Changing a minibinder for an Apibacter muscae N-acetyltransferase

The target is an N-acetyltransferase from Apibacter muscae, or possibly one domain of it: MKKEIKTSNTIHLQPSLENDKILLSPLLKEDFLSLYKVASDPEIWEQHPNQNRWKKEIFEVFFNGAIESKGAFKILDKETNQIIGSTRYYNFNPIENSICIGYTFFSKVCWGKGINPKVKNLMLNYIFKYVTIVYFHVGSENNRSQIAIERLGAKKIDEKEITYYGEKPKLNFIYKIDKSEWSNS

The starting minibinder is: MIYRGGYLFTEEEARELLEAVRSAEAFERAARRLGLTPAQARKLRRQLRYEIAANGTADFDIIFGIYRR

Backbone model:
Amino acid sequence: MKKEIKTSNTIHLQPSLENDKILLSPLLKEDFLSLYKVASDPEIWEQHPNQNRWKKEIFEVFFNGAIESKGAFKILDKETNQIIGSTRYYNFNPIENSICIGYTFFSKVCWGKGINPKVKNLMLNYIFKYVTIVYFHVGSENNRSQIAIERLGAKKIDEKEITYYGEKPKLNFIYKIDKSEWSNS
Amino acid sequence: MIYRGGYLFTEEEARELLEAVRSAEAFERAARRLGLTPAQARKLRRQLRYEIAANGTADFDIIFGIYRR
Repeated sequence: MKKEIKTSNTIHLQPSLENDKILLSPLLKEDFLSLYKVASDPEIWEQHPNQNRWKKEIFEVFFNGAIESKGAFKILDKETNQIIGSTRYYNFNPIENSICIGYTFFSKVCWGKGINPKVKNLMLNYIFKYVTIVYFHVGSENNRSQIAIERLGAKKIDEKEITYYGEKPKLNFIYKIDKSEWSNS
Repeated sequence: MIYRGGYLFTEEEARELLEAVRSAEAFERAARRLGLTPAQARKLRRQLRYEIAANGTADFDIIFGIYRR
């Protein structure tokens, strides 16, 4: 029988996180339509590996996976009280003491305003209480995400060519931030 | 080592599970050989299938977060 590892399974991966303008709250099943209003814009997905995610049936699979993960957040604009995107913790590794942050997307109105790095800052400040390494997987063509995490001090540590269903191979970048190099901002 | 669903897997074990993911029967047989219960196997398979669909790939390194030096 496979030995169960009961480690710090007490890490709460869906805490409420906020600053004066942004609130991250647990993604819930009832958030589907509100989040889909953001996700239904094809332009959001142009730099992502799955460019068809704006289609409702495709997004529903993504959304159900987010709910099943127990690590996904809705991102709220505190001024308008509207959902403006989603992000997620995933792939916790208790041996390496590491986790990934990703599955991040934002409403187009948020682009170019420094919101992505501020969301990631909230998530990093929280999770570095429990882990020592955070990784990001970003497509080589996903310039918005690359800029956001590089501003946080993330370092590219690897590249890998990935073949996605129905597409030519695409290059993916692996970024890392160590807790020892992380500073509160 | 790869951590999923409260369990550690070797890369070989995780690859076996990923290769079987398209068939519930094959996946449960592989998971049973690794000591998982049927309920644990079904939950793990469901999670992997959502991740594969969300990423548009079944690439081992993408799905399991494998990083190179």

Structures and binding changes alike come from a computational model of the interface, not from measurements.

With the starting design as the current lead, what does I63A do? It is predicted to destabilize the complex. The binder's loop residue I63 only grazes target N91, and alanine keeps no steady contact. Binder E51 gains a hydrogen bond to target Y103, so the contacts do little to explain the loss.

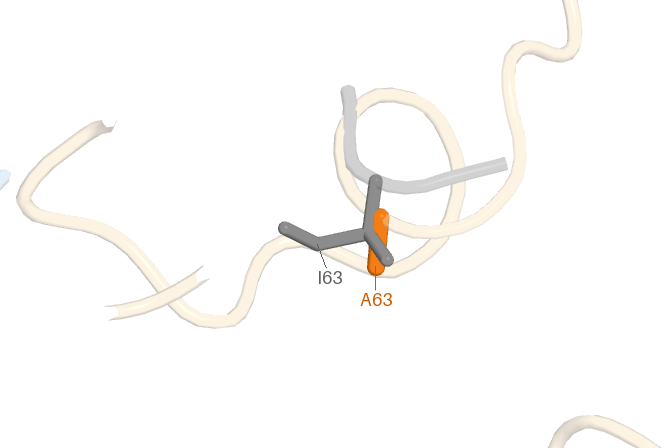
I63A, with no target residue close enough to draw; close-ups show old side chains in gray, new ones in orange and target residues in blue. Each close-up shows one of several predicted models, with close polar atoms joined by dashes; the text counts only contacts that most of the models share.

How does M1G+D59S+F64Y compare? This candidate is predicted to destabilize the complex severely, and no reliable binding pose emerges. All three are loop positions. In the current lead, M1 and F64 merely brush target N93 and N91, while D59 forms a salt bridge with target K160 and rests against I162. Serine cannot form that bridge, but no single change can be blamed.

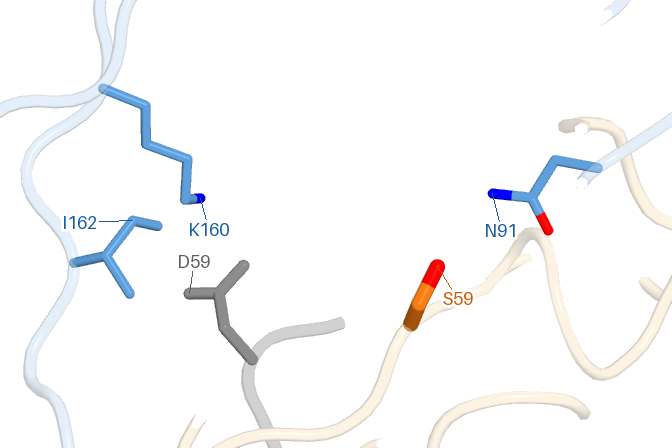
D59S, overlaid on the earlier design's pose, with target N91, K160 and I162.

What follows from L8I+R46E+N55H? Strong destabilization is predicted. In the binder's second strand, I8 keeps leucine's contacts with target K2 and I5. In the third helix, H55 preserves the hydrogen bond to target Y103 and adds packing there and on Y90. R46E, however, removes a salt bridge to target E68, which binder Q47 also stops touching. Placing a negative charge near E68 is a plausible cause, though it is not tested alone.

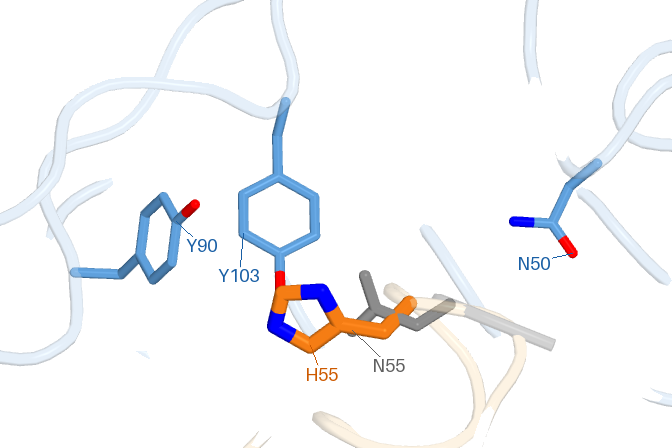
N55H with target N50, Y90 and Y103.

What about I63V? Shortening this loop side chain by one carbon is predicted to destabilize the complex greatly. Valine grazes target N91 just as isoleucine does, and binder R69 even gains a salt bridge to target D158. These contacts do not account for the result.

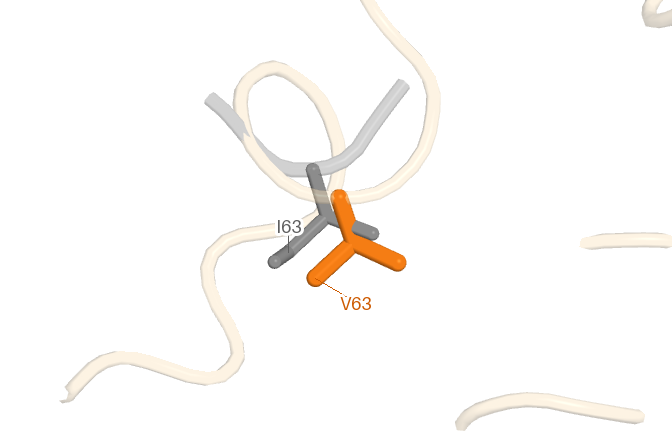
I63V, with no target residue near enough to show.

How does F9M+L34G+D61E fare? The complex is predicted to be much less stable. The second strand loses F9's packing against target K2, and binder T57 loses its hydrogen bond to the backbone of target T163. Position 34 remains a glancing contact, and E61 retains the loop's salt bridge to target K160. Glycine might also loosen the second helix, but these effects cannot be separated.

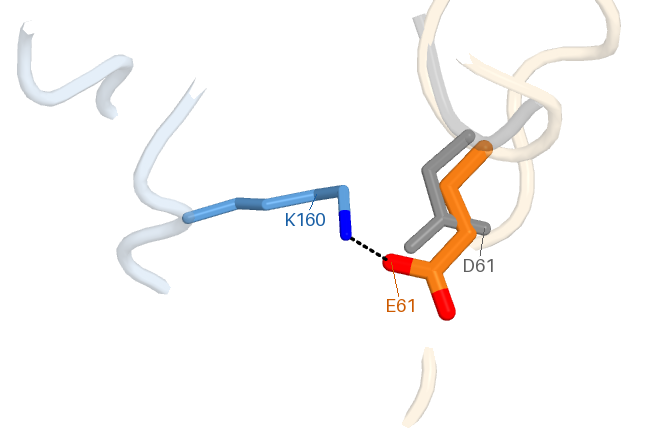
D61E with target K160.

What is the effect of E13D? It is predicted to destabilize the complex. From the first helix, E13 forms a salt bridge with target K2, whereas aspartate only skims target M1. The charge is the same, so the shorter reach probably matters. A new backbone hydrogen bond from binder I63 to target N91 does not compensate.

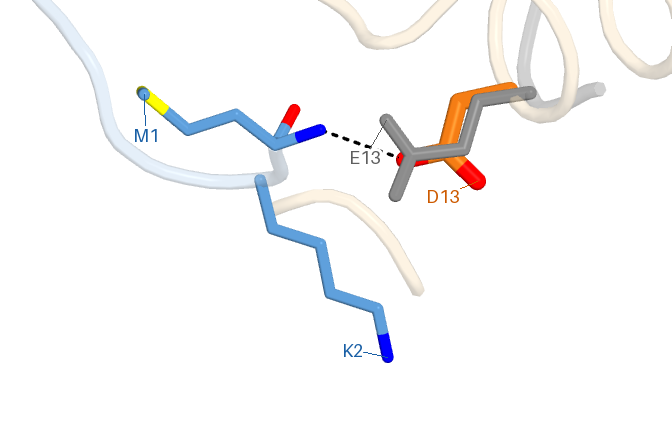
E13D with target M1 and K2.

What happens with R4G? The model predicts a large loss of complex stability. R4, in the first strand, hydrogen-bonds to target N91, and glycine has no side chain to do so. Binder E51 picks up a salt bridge to target R88 and a hydrogen bond to Y103, yet the lost bond, perhaps along with a floppier strand, seems to matter more.

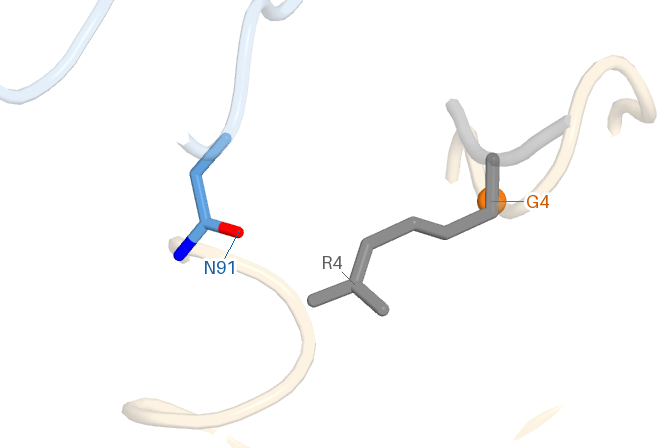
R4G with target N91.

How does the complex respond to A53W? It is predicted to become less stable. Alanine in the third helix scarcely reaches target N50 and V61. Tryptophan packs against both, plus I58 and F62, and makes a backbone hydrogen bond to N50. Meanwhile, binder Y50 trades target N64 and E68 for F62 and R88, and binder Q47 leaves E68. The bulky ring may gain its contacts by displacing its neighbors.

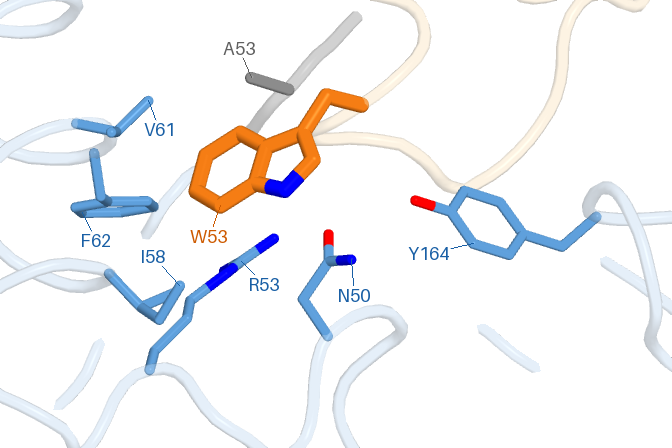
A53W with target N50, R53, I58, V61, F62 and Y164.

Where does Y50W+I52L+A53L stand? This third-helix candidate is predicted to destabilize the complex. W50 covers the same target residues as tyrosine (V61, N64, G65 and E68), and L53 settles against V61. But L52 largely loses isoleucine's packing on target Y165, and binder Q47 again leaves E68, while binder Y3 gains a hydrogen bond to the backbone of target I5. Both enlargements of position 53 coincide with Q47 letting go, which suggests crowding.

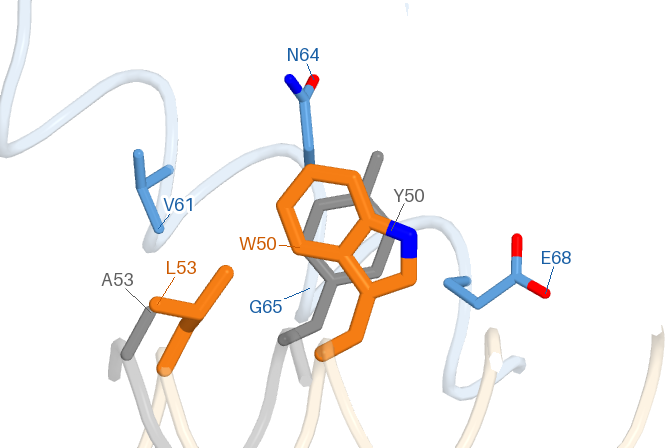
Y50W and A53L with target V61, N64, G65 and E68.

What does Y3F+E13N+L34F do? The prediction is a less stable complex. In the first strand, F3 keeps the ring's packing on target F92 and P94 and adds I5, while F34 only brushes target K2. Short, neutral N13 loses the salt bridge to K2, echoing E13D and offering a likely, though unproven, explanation.

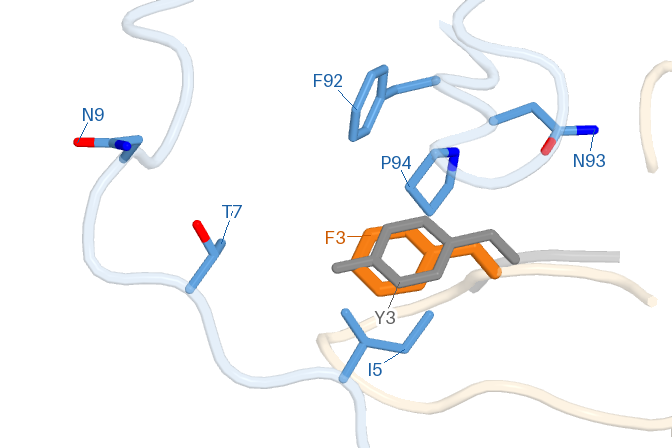
Y3F with target I5, T7, N9, F92, N93 and P94.

And A58S+I63E+F64L? These loop changes are predicted to destabilize the complex sharply, leaving no dependable pose. The original residues make only faint contacts, A58 with target Y165 and the other two with N91. They may help shape the loop, but the contacts cannot say which change matters.

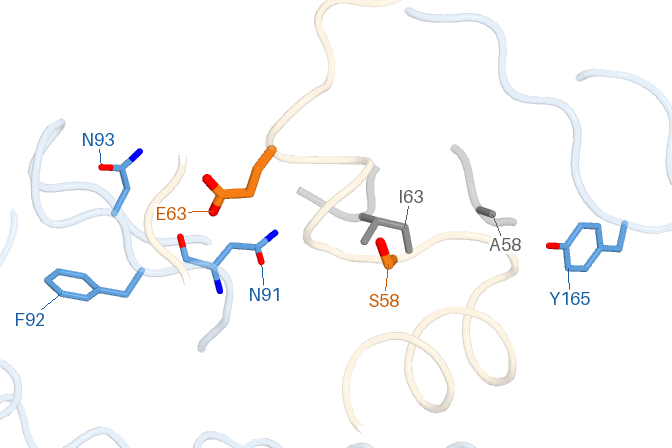
I63E and A58S, overlaid on the earlier design's pose, with target N91, F92, N93 and Y165.

What comes of L8Y+G56M+G65P? Together they are predicted to stabilize the complex, and this candidate becomes the current lead. Y8 keeps leucine's backbone hydrogen bond to target K2 and packing on I5, and its larger ring also reaches P94 and I95. In the loop after the third helix, M56 retains glycine's backbone hydrogen bond with target Y165 and adds packing on Y165 and N50. Further along, P65 rests on target H137 and may stiffen the loop, where glycine only grazed N91. All three add contact, so none earns sole credit.

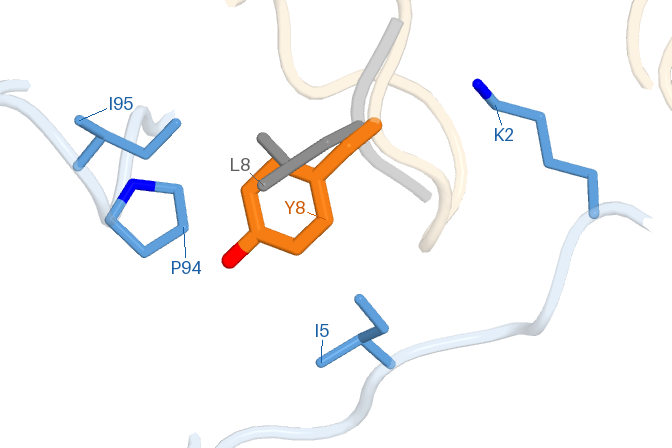
L8Y with target K2, I5, P94 and I95.

How does A58N+D61H+Y67F compare with this lead? It is predicted to destabilize the complex substantially. N58 still skims target Y165, H61 still lies against target K160, and binder P65 adds contact with target N91. The main difference is at loop position 67. Tyrosine packs on target C100, Y135, H137 and I174 and hydrogen-bonds to H137, while phenylalanine holds no steady contact. The hydroxyl may anchor the ring, although the other changes could contribute.

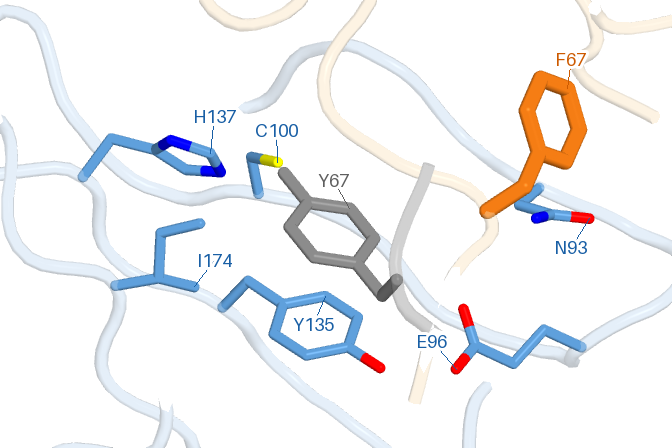
Y67F with target N93, E96, C100, Y135, H137 and I174.

What results from L36A? Destabilization of the complex is predicted. This loop leucine lightly touches target K2, and alanine loses that touch. So small a contact is an incomplete explanation, and leucine may also support the binder's own fold.

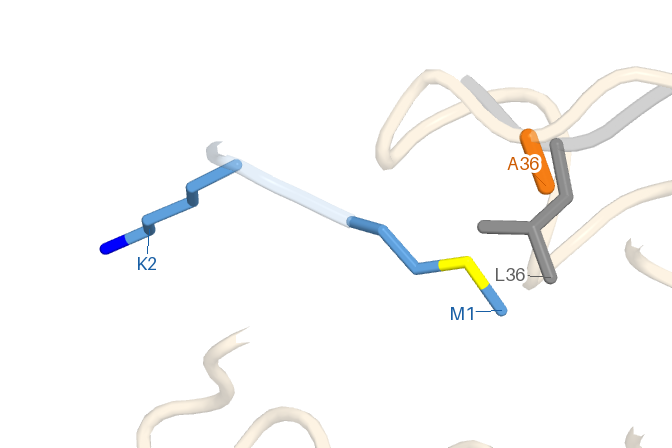
L36A with target M1 and K2.

What about K43Q+A54R+D61E? The complex is predicted to be far less stable, and its pose becomes uncertain. In the current lead, third-helix K43 grazes target E68, and loop residue D61 lies against target K160. A54, also in the third helix, makes a backbone hydrogen bond to target R53 and packs on F62. Arginine would bring bulk and a like charge beside R53, a possible cause that this combination cannot isolate.

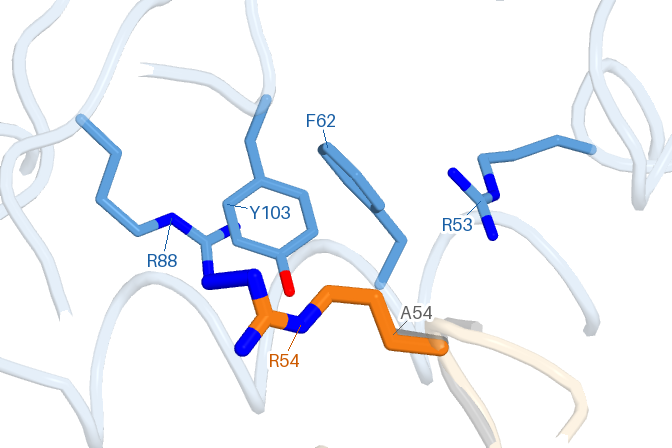
A54R with target R53, F62, R88 and Y103.

What does D59N do? It is predicted to stabilize the complex and is carried into the current lead. The starting design's salt bridge from this loop position to target K160 is already absent, leaving aspartate simply packed on target I162. Asparagine keeps that contact, and binder I62 gains one with target N172. A neutral amide probably costs less than an unpaired charge beside a nonpolar side chain.

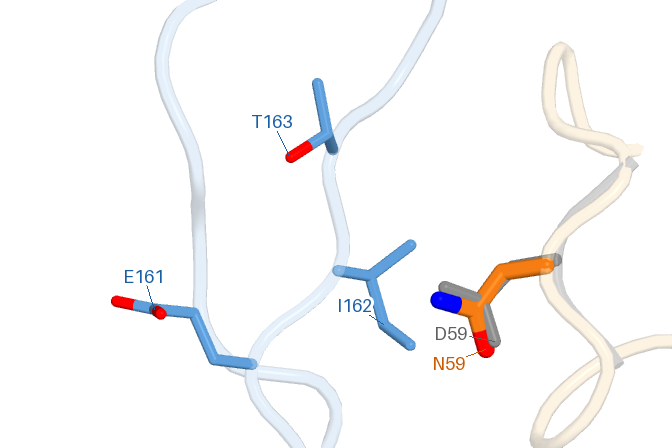
D59N with target E161, I162 and T163.

How does G6N+G35Q+A54W fare? A large destabilization of the complex is predicted. Loop residue N6 gains a backbone hydrogen bond with target I5, and Q35, in another loop, remains a light contact near target K2. W54 keeps its backbone bond to target R53 and packs on W45, R53, F59, F62 and Y103, but neighboring binder N55 loses its hydrogen bond to Y103. Crowding at position 54 would fit the arginine candidate too, though replacing two loop glycines could also strain the binder.

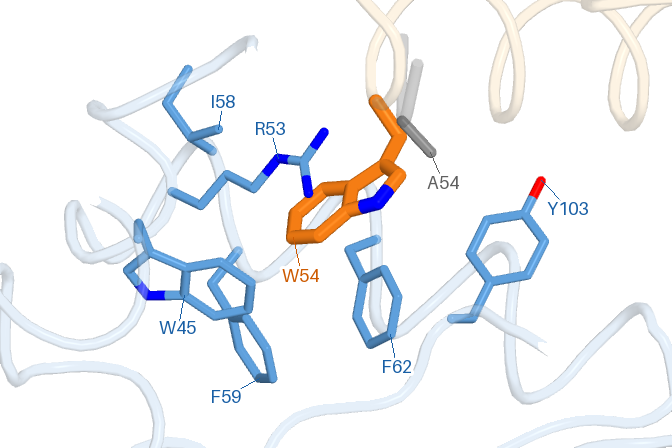
A54W with target W45, R53, I58, F59, F62 and Y103.

The best design overall carries L8Y+G56M+D59N+G65P and is predicted to form a more stable complex than the starting design, with a confidently modelled interface: MIYRGGYYFTEEEARELLEAVRSAEAFERAARRLGLTPAQARKLRRQLRYEIAANMTANFDIIFPIYRR

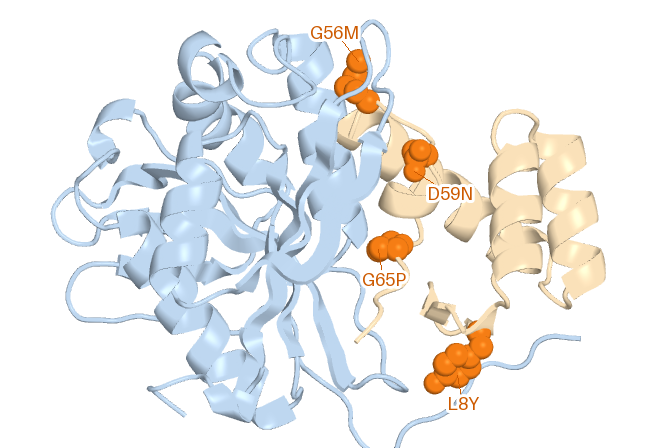
The final complex, with the target in pale blue, the binder in pale orange and the side chains that differ from the start as orange spheres.

For this target, the predictions favor a long acidic side chain at binder position 13 for target K2, arginine at 4 for target N91, and aromatic rings at 3 and 8 around target P94. In the third helix, they favor positive charge at 46 facing target E68, with Y50 packed nearby, I52 against target Y165 and N55 bonded to target Y103. In the following loop, they favor methionine at 56 on target Y165, a neutral amide at 59 beside target I162, proline at 65 and tyrosine at 67 on target H137. The preferences at 4, 13 and 59 rest on single changes, while the others are inferred from combinations and retained contacts.

The predictions argue against trimming I63 or L36, despite their light contacts, and against bulk at 53 or, less certainly, 54. Added packing appears to pay when it leaves the neighboring contacts in place.